Side-chain recognition between a minibinder and a HotDog ACOT-type domain

The target is a bacterial HotDog ACOT-type domain-containing protein, whose fold is typical of acyl-CoA thioesterases. The binder is a helical minibinder of 74 residues. All structures and binding outcomes described here are computed predictions, and none is an experimental measurement.

Target sequence: MEKVTSNICKTKDIGTYGNLFGGVMLAWVDEAAGIYAMKKTGEKHMVTLRFGEVLFRKPVKVGDIVEFYCGNGKVGNSSFSFDIKAVVDGIDVFSTDCTLVALDSEGRPKTIDQK

Starting binder sequence: SKEEYAEQWLFFAESKFKQLKDWIGKKEFDLTRRQLDVMVVMFEQQGLPDDVLKKLKERIKKMKEEADEEEANQ

The predicted pose of the binder on its target:
């Protein structure tokens, strides 16, 4: 798996119980997914079609550096599917899989032309 | 819990709506409308309570109307 982005958990990101709010994690995951998909496919407009099972494995605290890793990418006709995880201090804290779709400038699904 | 699960997705949706408002400001109207259509499909697959899904769809509809209005005024 390849490191894509990282984010620092800040006091503004905390939910009711003093942990990173899962909604913030999902927003960070979506950003990392978009970056990875654009990098691997060369497509400029990738949008998230689906998240698979979302697993919040361990709590994340203020000051934690959350590192996002992606891998096992598979290209369909207009789609790109891959695994994504978040890691804090070498420990998996979040995981899911996702599928993004490539769009043309008119917002229509576009064939991904690999290599 | 199911309530926490729904709140996490609602928060995520609001994050995407802020991004899409920025896209409307940059005149990316077709991309904005397509992203909103994809979001409906995605949210329908998350097992959300019906009242939550209805609220999300209404918010999406309003943003598509905003995109249409801004496009007409350019």
């Amino acid at each position: 798996m390849e490191k894509v982005t990282s984010n620092i958990c800040k006091t503004k990101d905390i939910g009711t119980y003093g942990n990173l709010f899962g909604g913030v994690m999902l927003a960070w995951v979506d950003e990392a997914a978009g970056i990875y998909a654009m990098k691997k496919t060369g497509e400029k407009h990738m949008v998230t079609l689906r998240f698979g099972e979302v697993l919040f494995r361990k709590p994340v605290k203020v000051g934690d550096i959350v590192e996002f890793y992606c891998g096992n990418g598979k290209v369909g006709n207009s789609s790109f599917s891959f695994d994504i995880k978040a890691v804090v201090d070498g420990i998996d804290v979040f995981s899911t899989d996702c599928t993004l779709v490539a769009l043309d400038s008119e917002g229509r699904p576009k064939t991904i032309d690999q290599k | 819990s199911k309530e926490e699960y729904a709140e996490q997705w609602l928060f995520f949706a609001e994050s995407k709506f802020k991004q899409l408002k920025d896209w409307i400001g940059k005149k990316e109207f077709d991309l904005t409308r397509r992203q909103l259509d994809v979001m409906v499909v995605m949210f329908e697959q998350q097992g959300l309570p019906d009242d939550v899904l209805k609220k999300l769809k209404e918010r999406i509809k309003k943003m598509k109307e905003e995109a249409d209005e801004e496009e007409a005024n350019q």

The site combines a target helix bearing Gly23, Leu26 and Asp30, a strand running from His45 to Phe51, and a stretch from Leu103 to Pro109 that is mostly loop. The binder's first helix lies against the target helix and nearby Phe21 and Phe51, with binder Lys16 forming a salt bridge to target Asp30. Its second helix covers the strand and the loop. Each mutant is made from the baseline, the best design up to that point, and is compared with it.

1. S15M alters a first-helix serine that only grazes target Ala27. In simulations of the complex, the mutant is predicted to bind about as favorably as the baseline. Methionine makes the same glancing contact, so its extra length apparently finds nothing more to cover. Binder Ser15 stays.

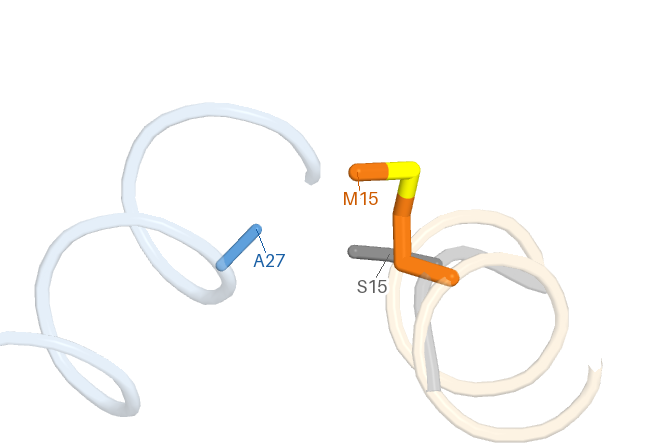
S15M beside target Ala27, with the old side chain in gray, the new one in orange and the target in blue, as in all close-ups. Only one of the repeated predictions is pictured each time, with dashes for its possible hydrogen bonds; some don't hold up in repeat predictions, and the text doesn't count them.

2. L31I and V38I change two second-helix residues: the leucine rests on target His45 and Leu103, the valine on target Val47 and Leu49. According to the structural model, the pair increases predicted binding. Binder Ile31 keeps only His45 and Ile38 only Leu49, so the contacts do not explain the gain, and neither mutation can be credited alone. Both enter the baseline.

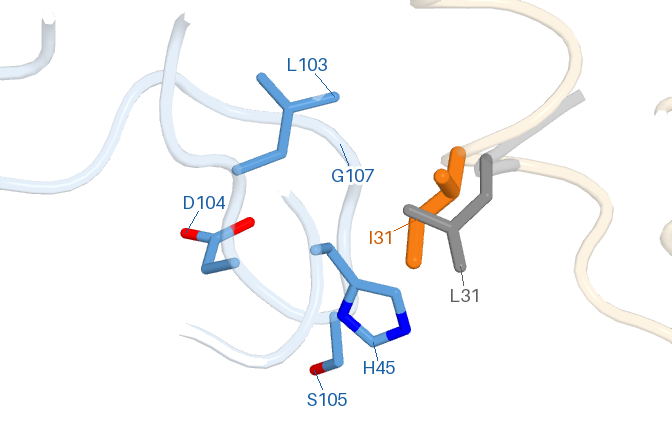
L31I among target His45, Leu103 and Ser105.

3. I31M and R34K replace the isoleucine on target His45 and a second-helix arginine that lies against target Leu103, Gly107 and Pro109. With these two mutations, predicted binding gets worse. Binder Met31 adds target Leu103 and Ser105, while Lys34 no longer reaches Pro109. Elsewhere, binder Glu4 meets target Tyr17, but binder Lys16 and Trp23 stop packing against target Asp30 and Val47, respectively. The losses may outweigh the additions, and the pair is dropped.

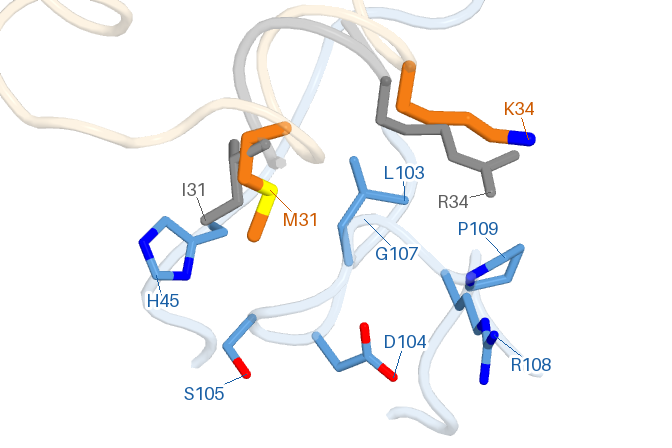
I31M and R34K near target His45, Leu103, Gly107 and Pro109.

4. D30A and I31E change neighbors on the second helix, an aspartate touching target Glu106 and the isoleucine on target His45. The mutant is predicted to be a looser binder than the baseline. Both contacts persist, and binder Glu4 and Glu28 pick up target Tyr17 and His45, respectively. A carboxylate may be costly in the partly nonpolar setting of binder position 31, though the alanine could also contribute. Neither is kept.

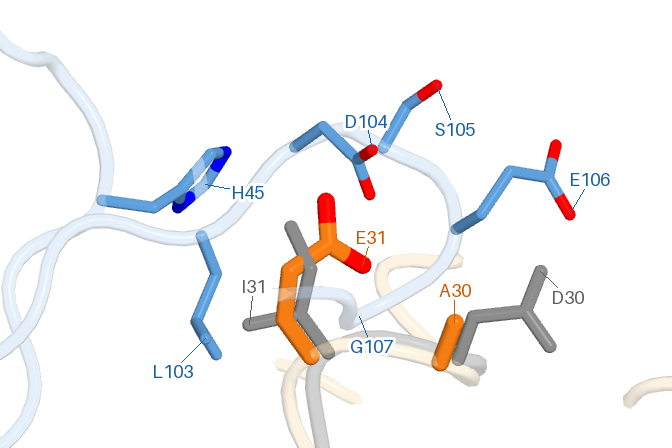
D30A and I31E near target His45, Leu103 and Glu106.

5. F12D removes a first-helix ring that lies on target Leu26, Asp30 and Phe51, while D30E lengthens the binder aspartate beside target Glu106. In simulations, the mutant is predicted to bind far less favorably than the baseline. No reliable pose emerges, so its contacts are unknown. A plausible cause is the charge at binder position 12, placed between nonpolar groups and a like-charged aspartate, but the two mutations are not separated. Both are discarded.

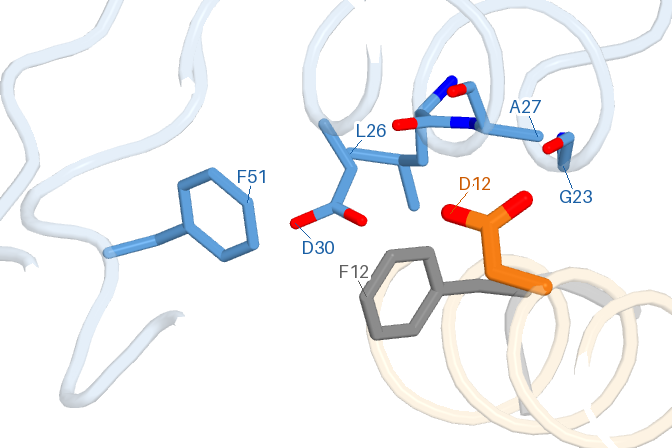
F12D laid onto the earlier design's pose, with target Leu26, Asp30 and Phe51.

6. F12L alone exchanges the same ring, on target Leu26, Asp30 and Phe51, for a smaller aliphatic group. According to the model, it greatly decreases expected binding. The binder has no dependable placement, and the contacts therefore offer no explanation. In this sequence background, staying hydrophobic is not enough, and the baseline retains Phe12.

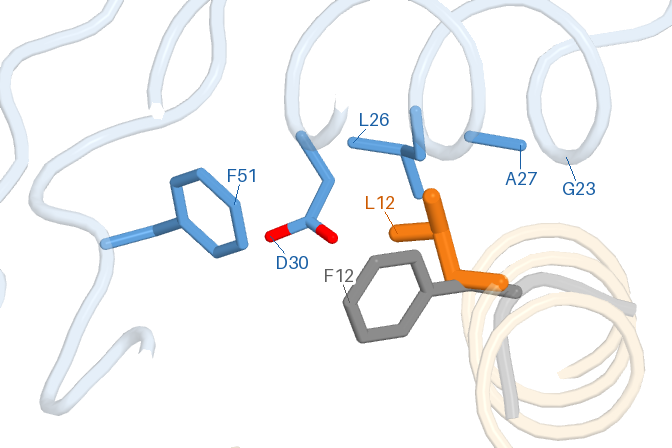
F12L laid onto the earlier design's pose, with target Leu26, Ala27, Asp30 and Phe51.

7. F12L is now combined with R34K, replacing both the ring on target Leu26, Asp30 and Phe51 and the arginine on target Leu103, Gly107 and Pro109. For this combination, computed binding gets better. Binder Leu12 gives up Phe51, Lys34 gives up Pro109, and binder Trp9 gains target Val54. Only R34K distinguishes this mutant from the preceding one, so lysine makes the difference when Leu12 is present. The contacts do not reveal why, and R34K also appears in the weaker prediction of mutant 3, so its effect may depend on context. Both mutations are carried forward.

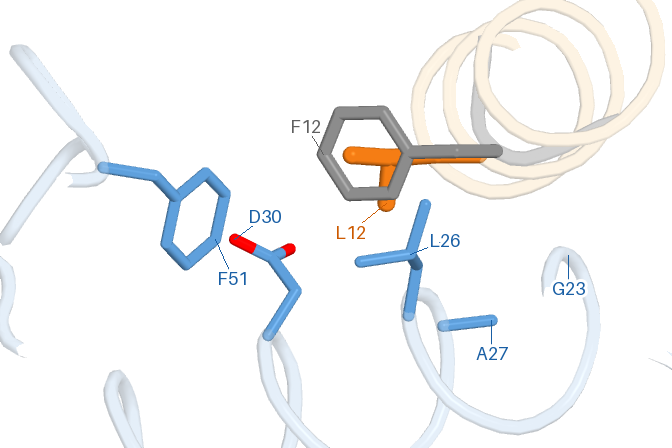
F12L against target Leu26 and Asp30, with Phe51 nearby.

8. S15G removes the small side chain near target Ala27, and D30Q puts an amide in place of the binder aspartate on target Glu106. The prediction is for a much looser binder than the baseline. The complex cannot be placed with confidence. Glycine tends to destabilize helices and may loosen the first one, although a role for the glutamine cannot be excluded. The baseline is unchanged.

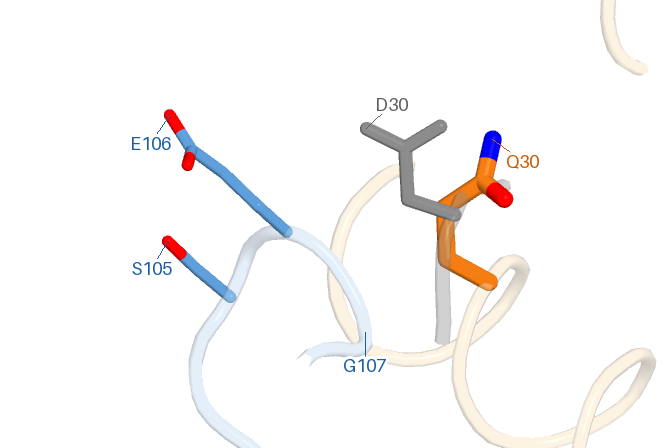
D30Q laid onto the earlier design's pose, beside target Ser105, Glu106 and Gly107.

9. W9F shrinks the first-helix tryptophan that spans target Leu26, Phe51 and Val54, and Q35V replaces a second-helix glutamine on target Val47. In simulations, the mutant is computed to bind far less favorably than the baseline. Its pose is uncertain. A single ring may be too small to bridge the three nonpolar residues, and β-branched valine is a poorer helix former than glutamine. Either could be responsible, and neither is retained.

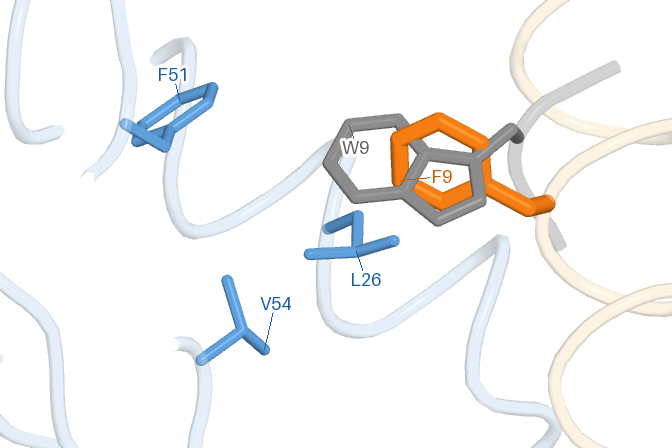
W9F with target Leu26, Phe51 and Val54.

10. Q8D changes the first-helix glutamine that lies across target Phe21, Gly22 and Gly23. According to the structural model, this single mutation sharply decreases predicted binding. No trustworthy pose is found. Aspartate is shorter and holds its charge close to the backbone, which probably suits a surface of glycines and an aromatic ring poorly. Binder Gln8 remains.

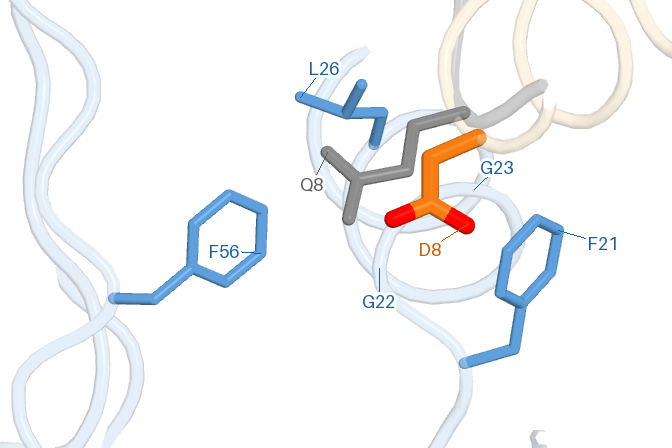
Q8D laid onto the earlier design's pose, with target Phe21, Gly22, Gly23 and Phe56.

11. I31D and Q35W alter successive turns of the second helix, where the isoleucine now touches target His45 and Ser105 and the glutamine touches target Val47. Here, predicted binding gets much worse. The model settles on no clear arrangement. An acid at binder position 31 again accompanies a loss, as in mutant 4, but the bulky indole could equally be crowding the target strand. The pair is set aside.

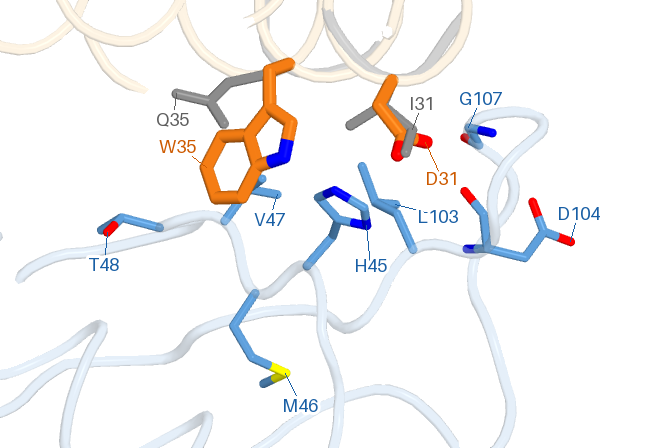
I31D and Q35W laid onto the earlier design's pose, near target His45, Val47 and Leu103.

12. W9E and F11M replace two first-helix aromatics: the tryptophan on target Leu26, Phe51 and Val54, and the phenylalanine on target Phe21, Gly23, Val24 and Ala27. This mutant is expected to bind far more loosely than the baseline. It yields no credible pose. Losing both rings while bringing a charge to a hydrophobic patch is a likely cause, though the share of each mutation is unknown. Both aromatics stay.

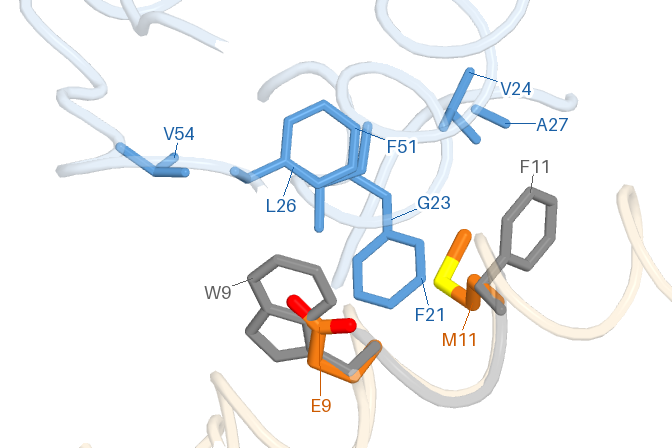
W9E and F11M with target Phe21, Val24, Leu26, Phe51 and Val54.

13. I31V trims one carbon from the isoleucine on target His45 and Ser105. In simulations of the complex, the mutant is predicted to bind more favorably than the baseline. Valine touches the same two residues, so any improvement in fit is too subtle for the contacts to show. Binder Val31 joins the baseline.

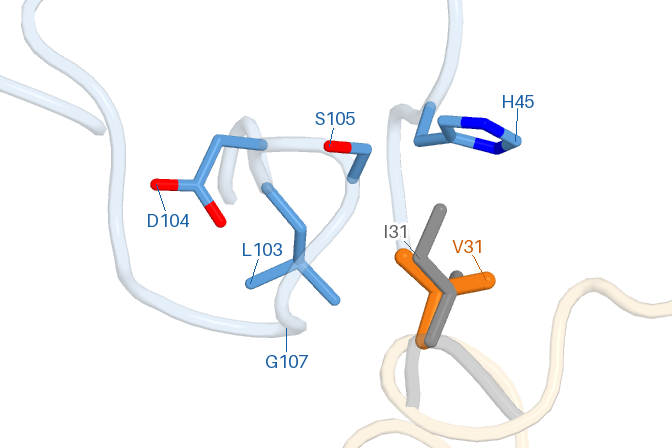
I31V near target His45, Leu103 and Ser105.

14. V31I restores that carbon to the valine on target His45 and Ser105, and K34M removes the charge from the lysine on target Leu103 and Gly107. According to the model, the pair greatly decreases computed binding. Both positions keep their partners, while binder Met42 loses target Thr48. Ile31 on its own is only a moderate step behind valine, so K34M probably accounts for much of the drop. A positive charge may suit the target loop, which carries Asp104 and Glu106. Neither mutation is adopted.

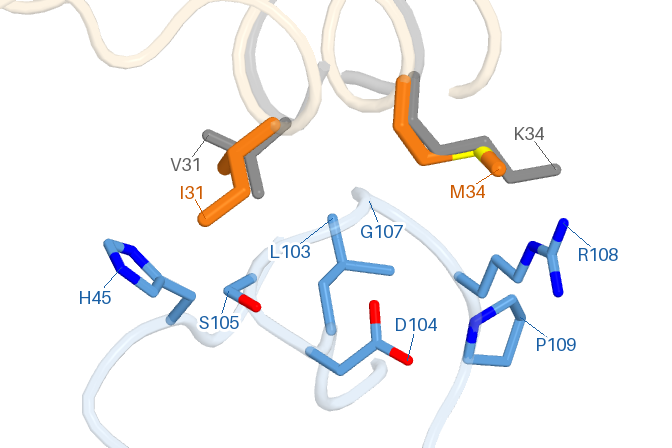
V31I and K34M near target His45, Leu103, Ser105 and Gly107.

15. Q46R changes a second-helix glutamine that has no persistent contact with the target. With this mutation, modelled binding gets better. The arginine forms a hydrogen bond to the backbone of target Phe51. Its length and its guanidinium donors probably let it reach a main-chain carbonyl that glutamine does not engage. Binder Arg46 is carried forward.

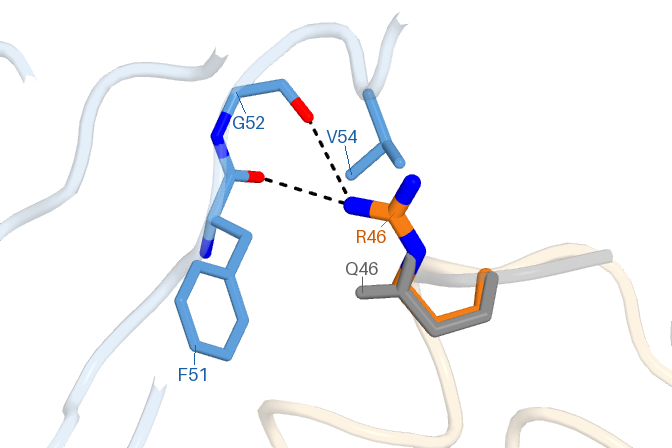
Q46R beside target Phe51, Gly52 and Val54.

16. D30N neutralizes the binder aspartate that touches target Glu106. The mutant is predicted to be on par with the baseline. Asparagine adds a hydrogen bond to Glu106 and binder Val31 gains target Leu103, but binder Met42 loses target Phe51. These changes may cancel, or the new bond may be worth little where water competes for it. Binder Asp30 stays.

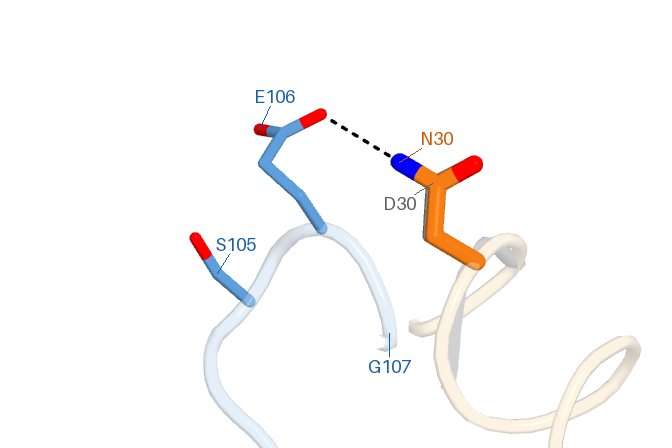
D30N beside target Ser105, Glu106 and Gly107.

17. W23M replaces a first-helix tryptophan touching target His45, and V31L enlarges the valine on target His45 and Ser105. In simulations, the mutant is predicted to bind more favorably than the baseline. Binder Met23 has no lasting target contact, while Leu31 exchanges Ser105 for Leu103. Binder Ile38 also gains target Leu103 and binder Val41 gains target Leu49, although binder Met42 loses target Arg50. The second helix may sit better on these nonpolar residues, but neither mutation is tested alone. Both enter the baseline.

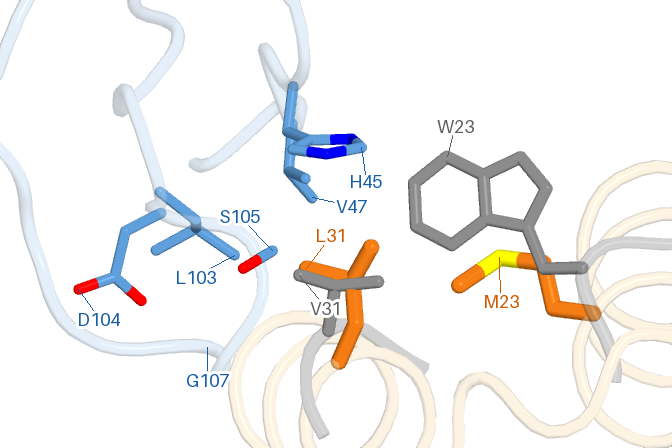
W23M and V31L near target His45, Val47 and Leu103.

18. Q8K and D30R bring positive charges to the glutamine's place on target Phe21, Gly22 and Gly23 and the aspartate's place on target Glu106. According to the structural model, the pair leaves predicted binding essentially unaffected. Binder Lys8 touches target Gly22 and Phe56. Binder Arg30 forms a salt bridge with Glu106 but also approaches target Arg108, and that repulsion may offset the attraction. Neither is kept.

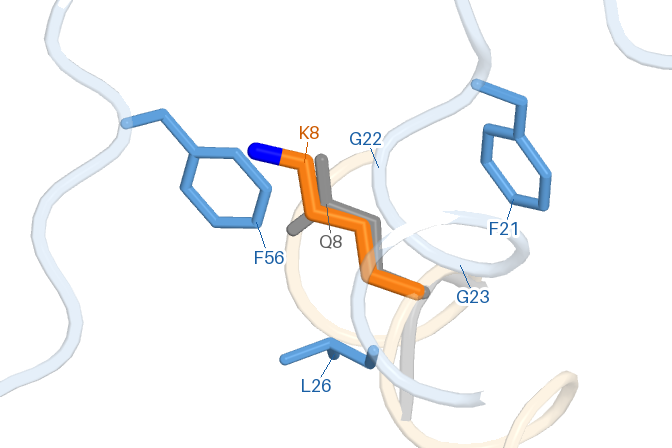
Q8K near target Phe21, Gly22, Gly23 and Phe56.

19. F11Y adds a hydroxyl to the ring on target Phe21, Gly23, Val24 and Ala27, and Q35D puts an acid in place of the glutamine on target Val47. With these mutations, predicted binding gets much worse. No pose can be assigned with confidence. Each adds polarity against a nonpolar surface, so either could carry a desolvation penalty. The baseline stands.

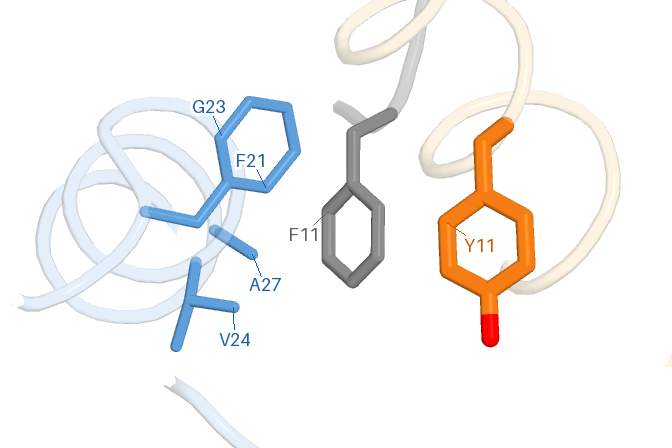
F11Y laid onto the earlier design's pose, with target Phe21, Gly23, Val24 and Ala27.

The best design is mutant 17, which has a confidently modelled interface and is predicted to bind far better than the starting binder. It carries F12L, W23M, R34K, V38I and Q46R, with position 31 back at its original leucine.

Final binder sequence: SKEEYAEQWLFLAESKFKQLKDMIGKKEFDLTRKQLDIMVVMFEQRGLPDDVLKKLKERIKKMKEEADEEEANQ

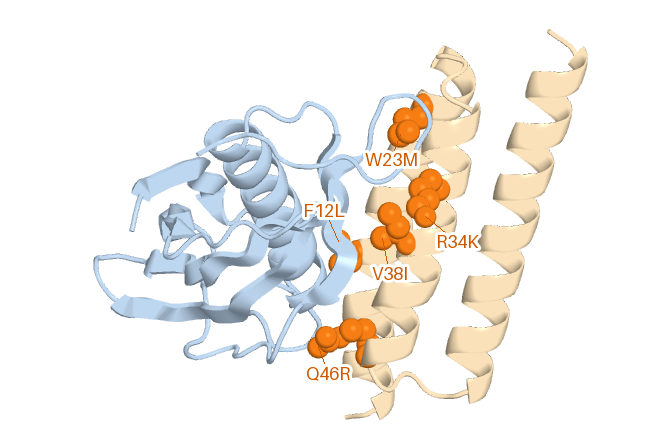
The final complex, with the target in pale blue, the binder in pale orange and side chains that differ from the start as orange spheres.

On the binder's first helix, the predictions favor keeping Trp9 across target Leu26, Phe51 and Val54, and Phe11 on target Phe21, Gly23, Val24 and Ala27, although both are changed only in double mutants. Binder position 8 suits a long side chain such as glutamine, and tolerates lysine alongside Arg30. Position 12 takes a hydrophobic residue against target Leu26, with leucine favored only in the company of Lys34. Binder Lys16 retains its salt bridge to target Asp30.

On the second helix, the predictions favor leucine or valine at position 31 against target His45, lysine at 34 on the loop, and glutamine at 35 on target Val47. Nonpolar Ile38, Val41 and Met42 cover the strand around target Leu49, and Arg46 bonds to the backbone of target Phe51. Added polar bonds from binder position 30 to target Glu106 bring no net predicted gain. The clearest change to avoid is aspartate at binder position 8. On the weaker evidence of double mutants, the predictions also disfavor acids at 9, 12, 31 and 35, glycine at 15, and loss of the positive charge at 34.